Researcher: The target is a CCDC93 N-terminal domain-containing protein from Protostomia: DVKEDEDQNLKLQETIELLVASGFFRARIKGLSPFDKVVGGMVWCISVCSYDINVDLFFQENSTIGQKIALTEKIVNVLNLMKCPHRVDPHQIQGLDFIHIFPVVQWLVKKAIESRKDYEDENRSHALMHFNR

The starting binder is an antibody Fv: VH: DVQLQESGPSLVKPSQTLSLTCSVTGDSISRGAWSWIRKFPGNRLEYMGYVYSSENLYYNPSLKSRISITRDTSKNQYYLDLNSVTTEDTATYYCANSSLDYWGQGTLVTVSA VL: DIVLTQSPATLSVTPGNSVSLSCRASQSVDYLLHWYQQKSHESPRLLIKFTSTRISGIPSRFSGSGSGTDFTLSINSVETEDFGMYFCQQLMGDNITFGGGTKLEIK

Predicted starting complex, target first:
């Protein structure tokens, strides 16, 4: 239990660093709960990926247990639609099982960075075309 | 398949502490939040609280001065302690996962002199 | 706390008929409302989560609807195994609360 708590905290810190690197800077805010840092970051990464999904993800900090349950179930559904290769259950997100959450966040961050680079290239190309026309 | 089972005394004297154990099989309690609910005579249900770490827990405000919910991940068990009980704490106590889709069988605790 | 008022307190029905059970919240719970069945000497059983999502294994004659403050559990063509207590539960507020229940009994 002490060793598992240390491993979970290490993975939390690694998860926060990934989210910050992806552009989700709220993960650095002291006083924001681990749930709000990580799940807020997951929702943010999903929104950056520009996937066309029928599930409306609404994240609110300091949510109630029922709101957390509803959101985490939607997140897992969205991860399945995105074909995330890492399985995570809503209970694992609700329970802050960062050892099992980390691979999912790692995958999401990679997807979000890839999507942002594509968007930046499109915006640069569009601006140049506008200027030259 | 997740299973939960309550255990503890069926009779507690007033002013004492009611202590119950929930044993969980089929899932690790380190994953998820785990709840206690009670049902009074007359079919009134009351959500008592949940735990998923010592710093991430919730207690019903009507109980918060008397309730403690703790866990022992090495035993895959979590616990309810309710201090200073009165006859009004007589109820059937249930443990359940945070989604409330897996419930224990319940254990009747009578508070009486 | 968000108060859930269930009506009627008791509902008598002949098997084969359809019924609707009402749950009214003192303030909006959006769609964060669950329905439970509890038969004598059993633990509550989750039937419907989040207003209308039926739990796996629950017969299709059970359905839920509503939003905000007014919610309904419908049982189409009641069967004898459906008699018992039904509770609604909200998860929107800081405190999770339950309704007082509706007893469904044979007429």

How does it sit?

Modeller: All structures and binding effects here are computed, not measured. Numbering is sequential along each chain; antibody residues are marked heavy or light. Heavy Y50 and light L32, F50, L91 and I96 gather around the target's T64 to A70, a mostly helical stretch, while light K49 pairs with target E73. The heavy loops meet target H91 to L96 and reach E4.

Researcher: With that as our reference, would light L32E bind more weakly or more strongly?

Modeller: Far more weakly, the prediction says. Leucine rests against target Q67, whereas the glutamate variant cannot be placed reliably. A charge may be costly to bury here.

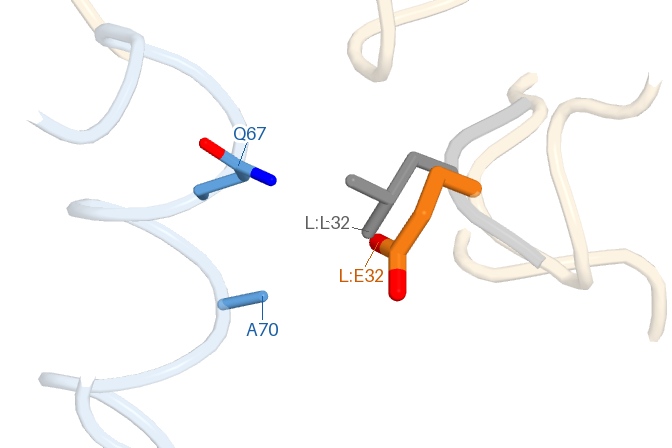
Light L32E laid onto the earlier pose near target Q67 and A70, with the old side chain gray, the new orange and target residues blue. The close-ups each come from a single predicted structure, whose polar contacts are dashed; the text counts only contacts that most of the models share.

Researcher: True or false: heavy G32S/light M92K changes binding very little.

Modeller: True, as predicted. Heavy 32 trades a backbone hydrogen bond with target H91 for packing against it. Light 92, previously grazing target T64 and Q67, gains a backbone hydrogen bond to T64. The changes may offset each other.

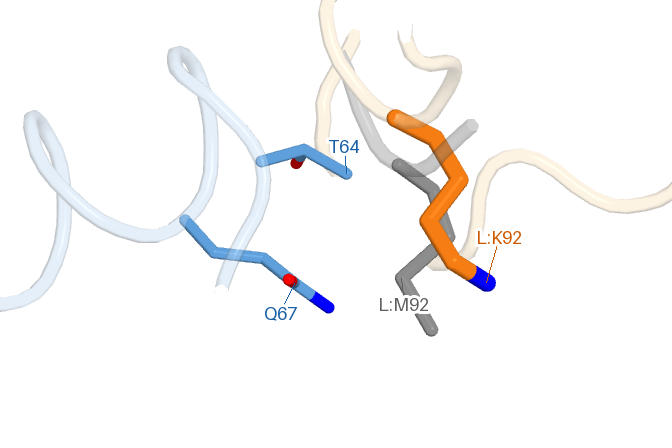
Light M92K beside target T64 and Q67.

Researcher: Is heavy R31N enhancing, neutral or detrimental?

Modeller: Neutral for predicted affinity. Arginine lies against target Q92, and asparagine against H91 instead, so the long charged side chain seems dispensable in this reference.

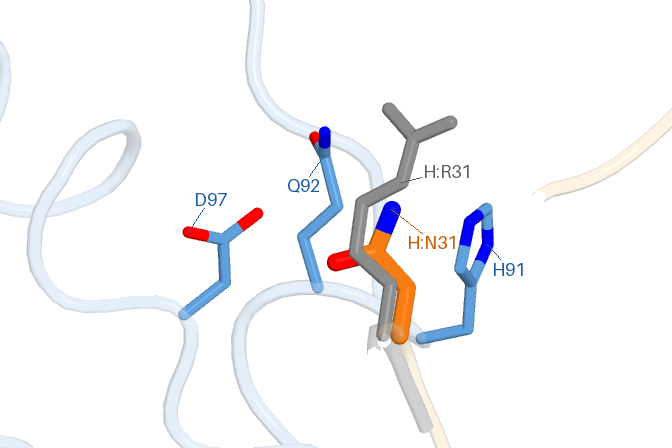
Heavy R31N with target H91, Q92 and D97.

Researcher: Does binding survive heavy S99G intact?

Modeller: Yes, intact in the model. Serine only brushes target I69, H91 and Q94, and glycine just I69, so there is apparently little to lose. The reference stays.

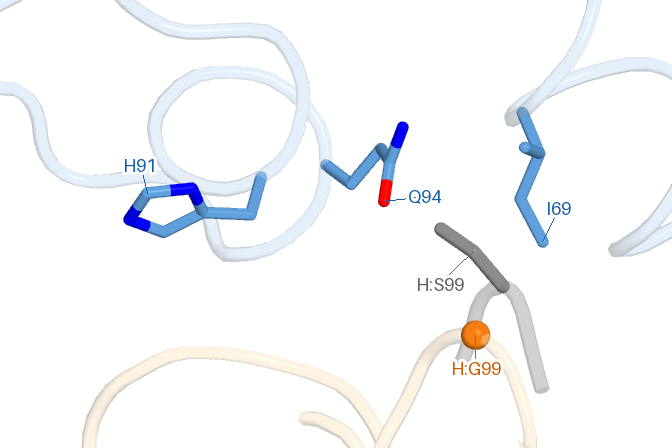
Heavy S99G near target I69, H91 and Q94.

Researcher: Would heavy S98L weaken binding or strengthen it?

Modeller: It is predicted to strengthen it, and this variant becomes the reference. Serine's hydrogen bond to target Q94 gives way to leucine packing against I65 and I69. Covering those hydrophobic side chains probably outweighs losing both that bond and heavy R31's contact with target Q92.

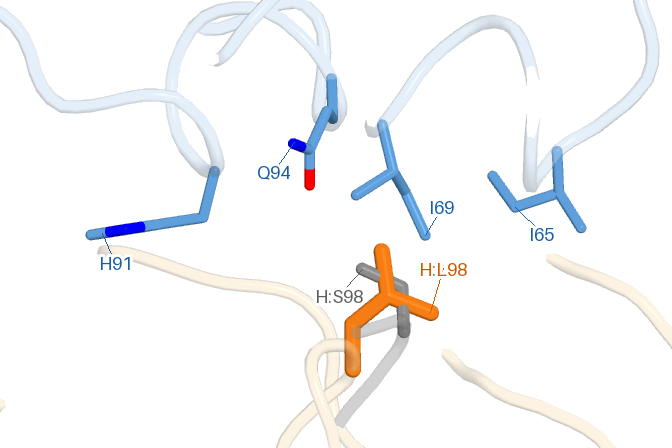
Heavy S98L among target I65, I69, H91 and Q94.

Researcher: True or false: heavy L98M makes little difference.

Modeller: True of computed binding. Methionine keeps the packing against target I65, though not I69, and seems a comparable hydrophobic filler. The reference keeps leucine.

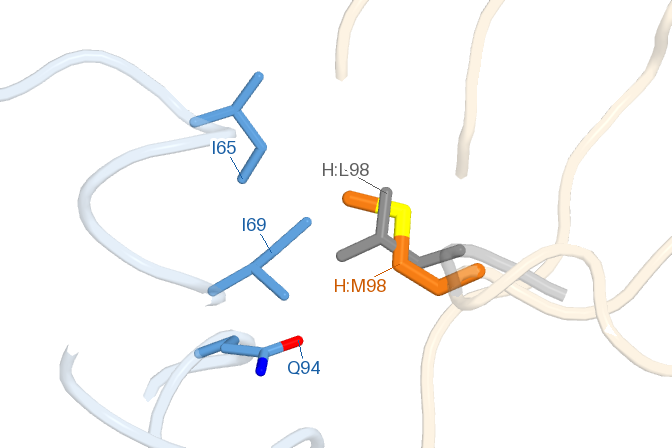
Heavy L98M with target I65, I69 and Q94.

Researcher: How would you classify light L32I/I96L?

Modeller: Detrimental to predicted affinity. Light 32 adds target G66 to its Q67 contact, light 96 still meets target I65, and heavy S54 gains a hydrogen bond to target D5. These contacts don't explain the decline.

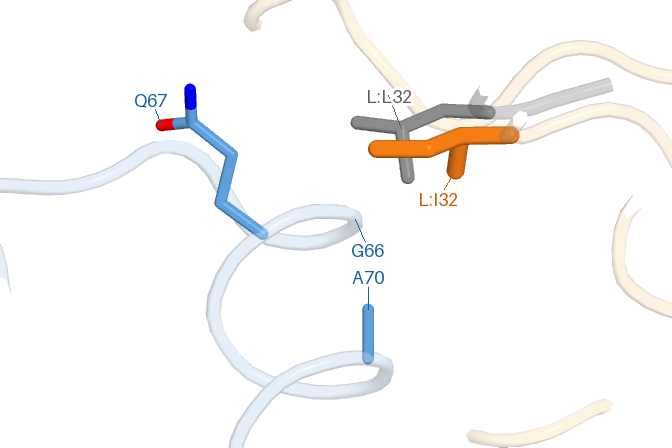
Light L32I, from the paired swap, near target G66, Q67 and A70.

Researcher: Does binding survive light L32I alone?

Modeller: Yes, it is predicted to hold level, and the reference stays. Isoleucine again touches target G66 and Q67, although light Y31 loses a hydrogen bond to target K74. That implicates light I96L, alone or in combination, in the previous decline; perhaps side-chain branching matters beside target I65.

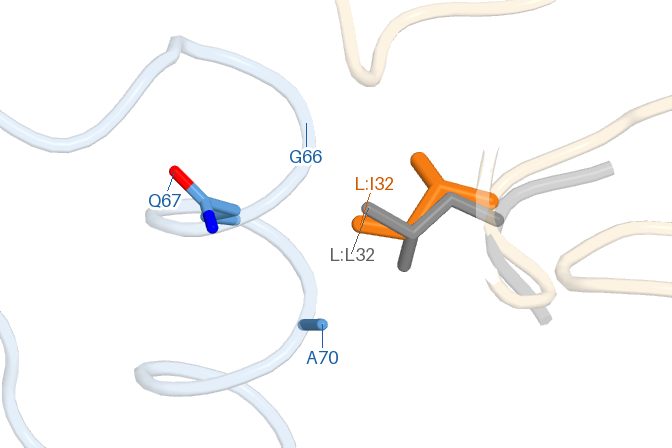
Light L32I alone, near target G66, Q67 and A70.

Researcher: Weaker or stronger with heavy N56Q/light L32S?

Modeller: Weaker, by the prediction. Heavy 56 stays peripheral, skimming target P34 and L96 instead of Q94 and L96. Serine at light 32 gives up the packing against target Q67, and light Y31's bond to target K74 goes. The smaller serine is a plausible cause, but neither swap is isolated.

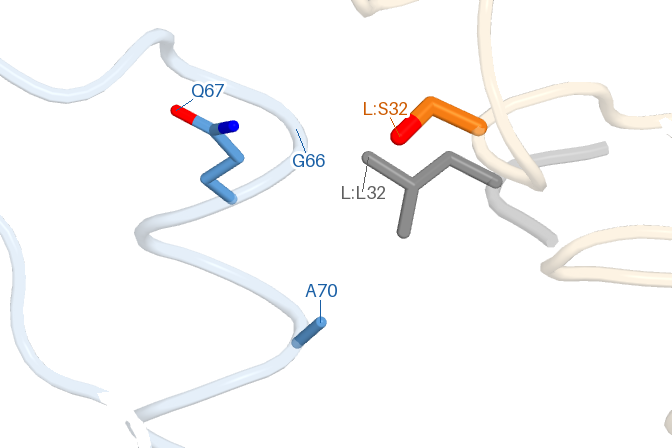
Light L32S with target G66, Q67 and A70.

Researcher: True or false: heavy Y52Q/L98M leaves binding much the same.

Modeller: False; predicted binding improves, giving a new reference. Tyrosine lay against target G95; glutamine hydrogen-bonds to that residue's backbone and contacts L96 too. Methionine reaches target K68 and Q94 as well as I65 and I69. The pose shifts, bringing heavy S28 and S30 new contacts with target E4 and putting heavy D27 near the like-charged target D97, while some light-chain contacts with target G66, Q67 and K74 go. Since methionine alone was neutral, glutamine probably drives the gain, possibly with methionine's help.

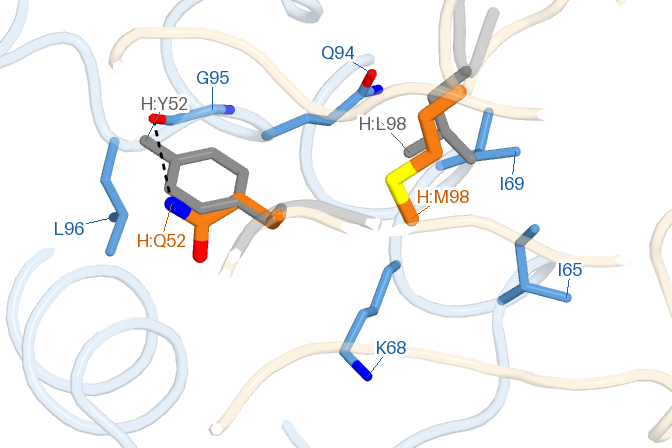
Heavy Y52Q/L98M, the old binder laid onto the new pose, with target I65, K68, I69, Q94, G95 and L96.

Researcher: Enhancing, neutral or detrimental: light K49Y?

Modeller: Strongly detrimental in the model. This framework lysine lies against target E73 and forms a salt bridge with it. Tyrosine hardly reaches E73 and has no positive charge to offer, which probably contributes to the loss.

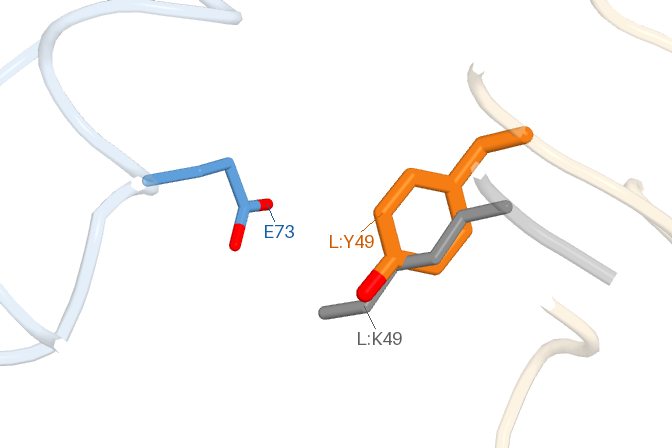
Light K49Y beside target E73.

Researcher: Does binding come through light L91K intact?

Modeller: No, it is predicted to weaken greatly. Leucine nestles against target G66 and I69; with lysine, no dependable binding arrangement emerges. That nonpolar patch presumably offers a buried charge no compensation.

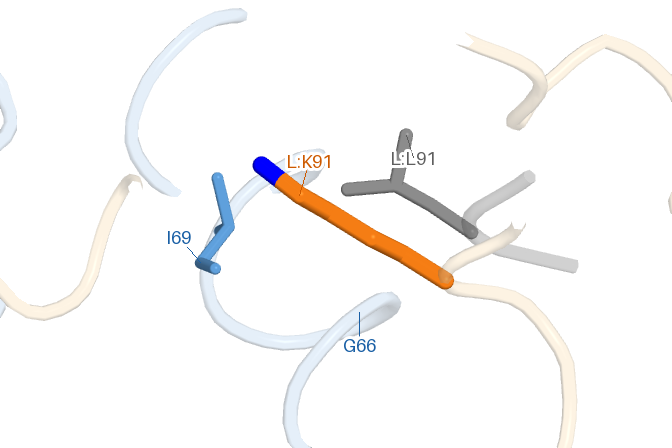
Light L91K with target G66 and I69.

Researcher: Would the heavy Y50W variant bind more weakly or more strongly?

Modeller: Much more weakly, as computed. Both rings contact target I65, but tryptophan loses tyrosine's hydrogen bond to K68. Heavy S28 and S30 also lose contacts with target E4, despite gains elsewhere. The missing hydroxyl or the extra bulk could be responsible.

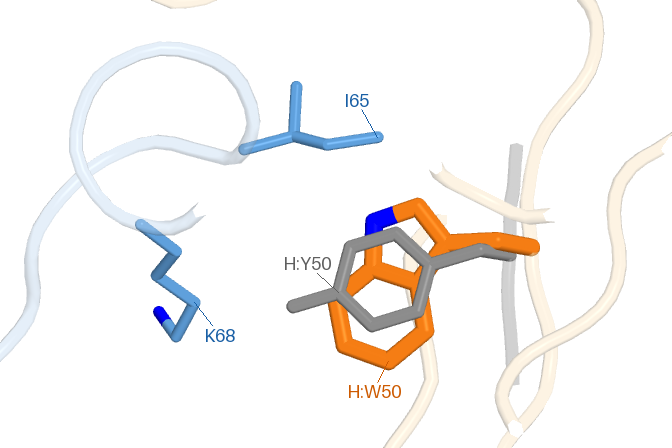
Heavy Y50W beside target I65 and K68.

Researcher: True or false: heavy G32N hardly affects binding.

Modeller: False; modelled binding improves, and the swap joins the reference. Glycine only grazes target G95, whereas asparagine packs against H91. Heavy R31 gains packing and a backbone hydrogen bond with target Q92, and heavy Q52 bonds to target Q94's backbone. A closer fit along this segment seems to outweigh the hydrogen bonds lost at target E4, and heavy D27 no longer sits near target D97.

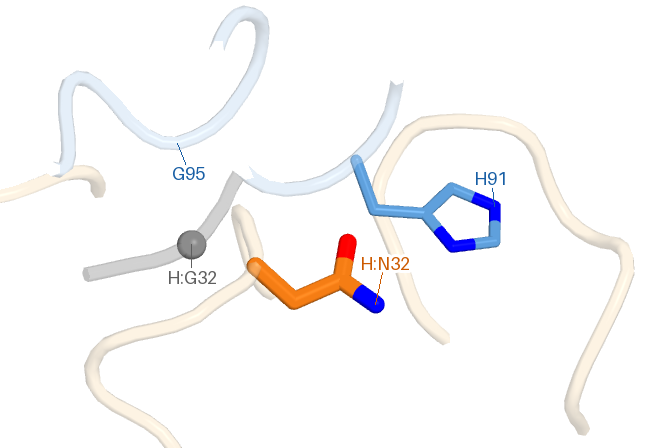
Heavy G32N with target H91 and G95.

Researcher: How would you classify the reversal, heavy Q52Y?

Modeller: Highly detrimental to predicted affinity. Tyrosine lies against target I65, Q94 and G95, but glutamine's bond to the Q94 backbone disappears, as do heavy R31's contacts with target Q92 and heavy S53's with target Q8. This supports a preference for a slender hydrogen-bond donor in this pose.

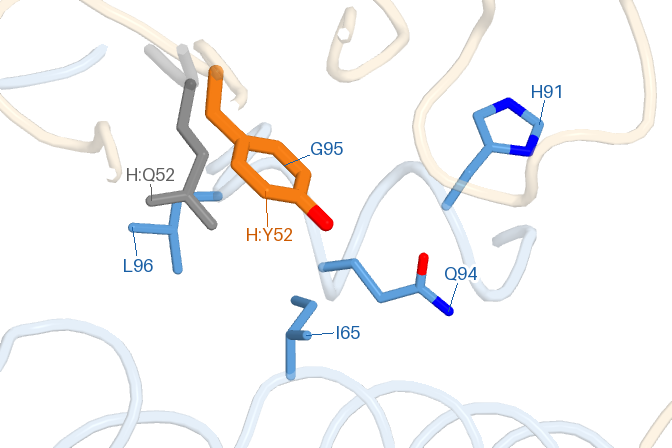
Heavy Q52Y among target I65, H91, Q94, G95 and L96.

Researcher: Does binding survive light L32P?

Modeller: No, predicted binding falls sharply. Leucine contacts target G66 in the reference; proline makes no lasting contact. The pose shifts, heavy N32 leaves target H91, and heavy R31 abandons target Q92 for E4, D97 and I99. Proline may distort the loop as well as remove packing.

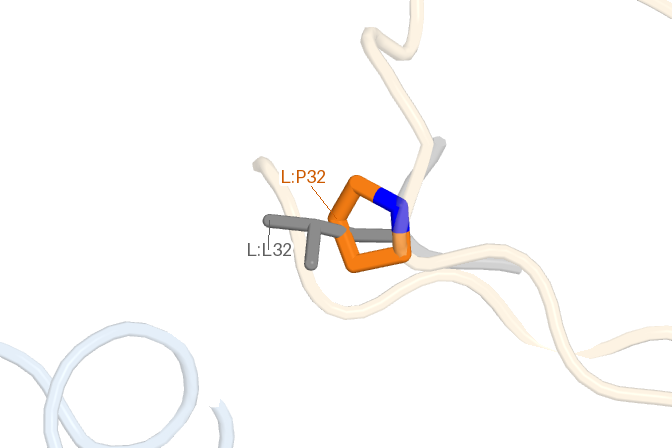
Light L32P, with the old binder laid onto the new pose.

Researcher: Weaker or stronger with light K49A?

Modeller: Weaker, in the prediction. Alanine loses the salt bridge to target E73, though heavy S30 regains a bond to target E4. Both replacements for this lysine do worse, suggesting that its charge matters. Tyrosine's larger penalty might reflect bulk, but it was judged against a different reference.

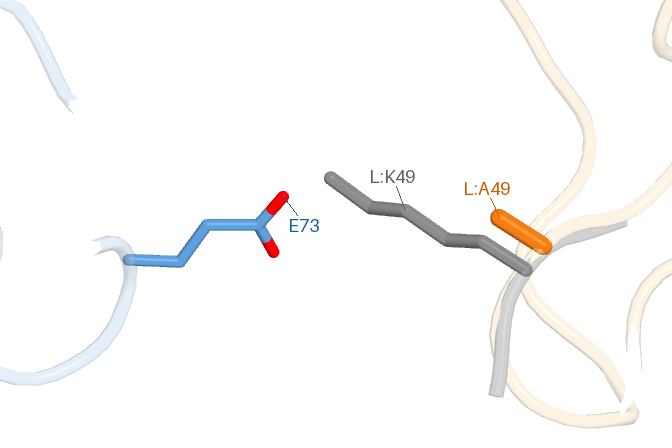
Light K49A near target E73.

Researcher: Which design comes out best overall?

Modeller: The one carrying heavy G32N/Y52Q/S98M, with the light chain unchanged: VH: DVQLQESGPSLVKPSQTLSLTCSVTGDSISRNAWSWIRKFPGNRLEYMGYVQSSENLYYNPSLKSRISITRDTSKNQYYLDLNSVTTEDTATYYCANMSLDYWGQGTLVTVSA VL: DIVLTQSPATLSVTPGNSVSLSCRASQSVDYLLHWYQQKSHESPRLLIKFTSTRISGIPSRFSGSGSGTDFTLSINSVETEDFGMYFCQQLMGDNITFGGGTKLEIK

It is predicted to bind far better than the start, with a confidently modelled interface.

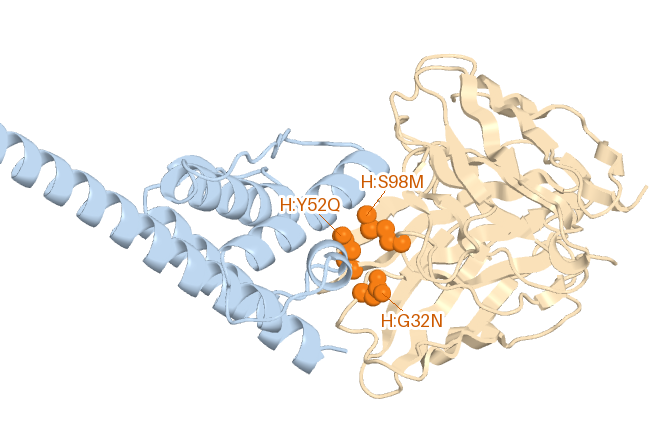
The whole final complex, with the target pale blue, the binder pale orange and side chains that differ from the start as orange spheres.

Researcher: What does this target want from a binder?

Modeller: The predictions favor hydrophobic cover over target I65 to A70: leucine or methionine at heavy 98, tyrosine at heavy 50, and light F50, L91 and I96, with leucine or isoleucine at light 32. Beside that patch, they favor a positive lysine at light 49 facing target E73. Along target H91 to L96 they favor amides, with asparagine at heavy 32 against the histidine and glutamine at heavy 52 bonding to the target backbone.

They argue against glutamate, proline and possibly serine at light 32, lysine at light 91, removing the charge at light 49, tryptophan at heavy 50, restoring tyrosine at heavy 52, and probably leucine at light 96.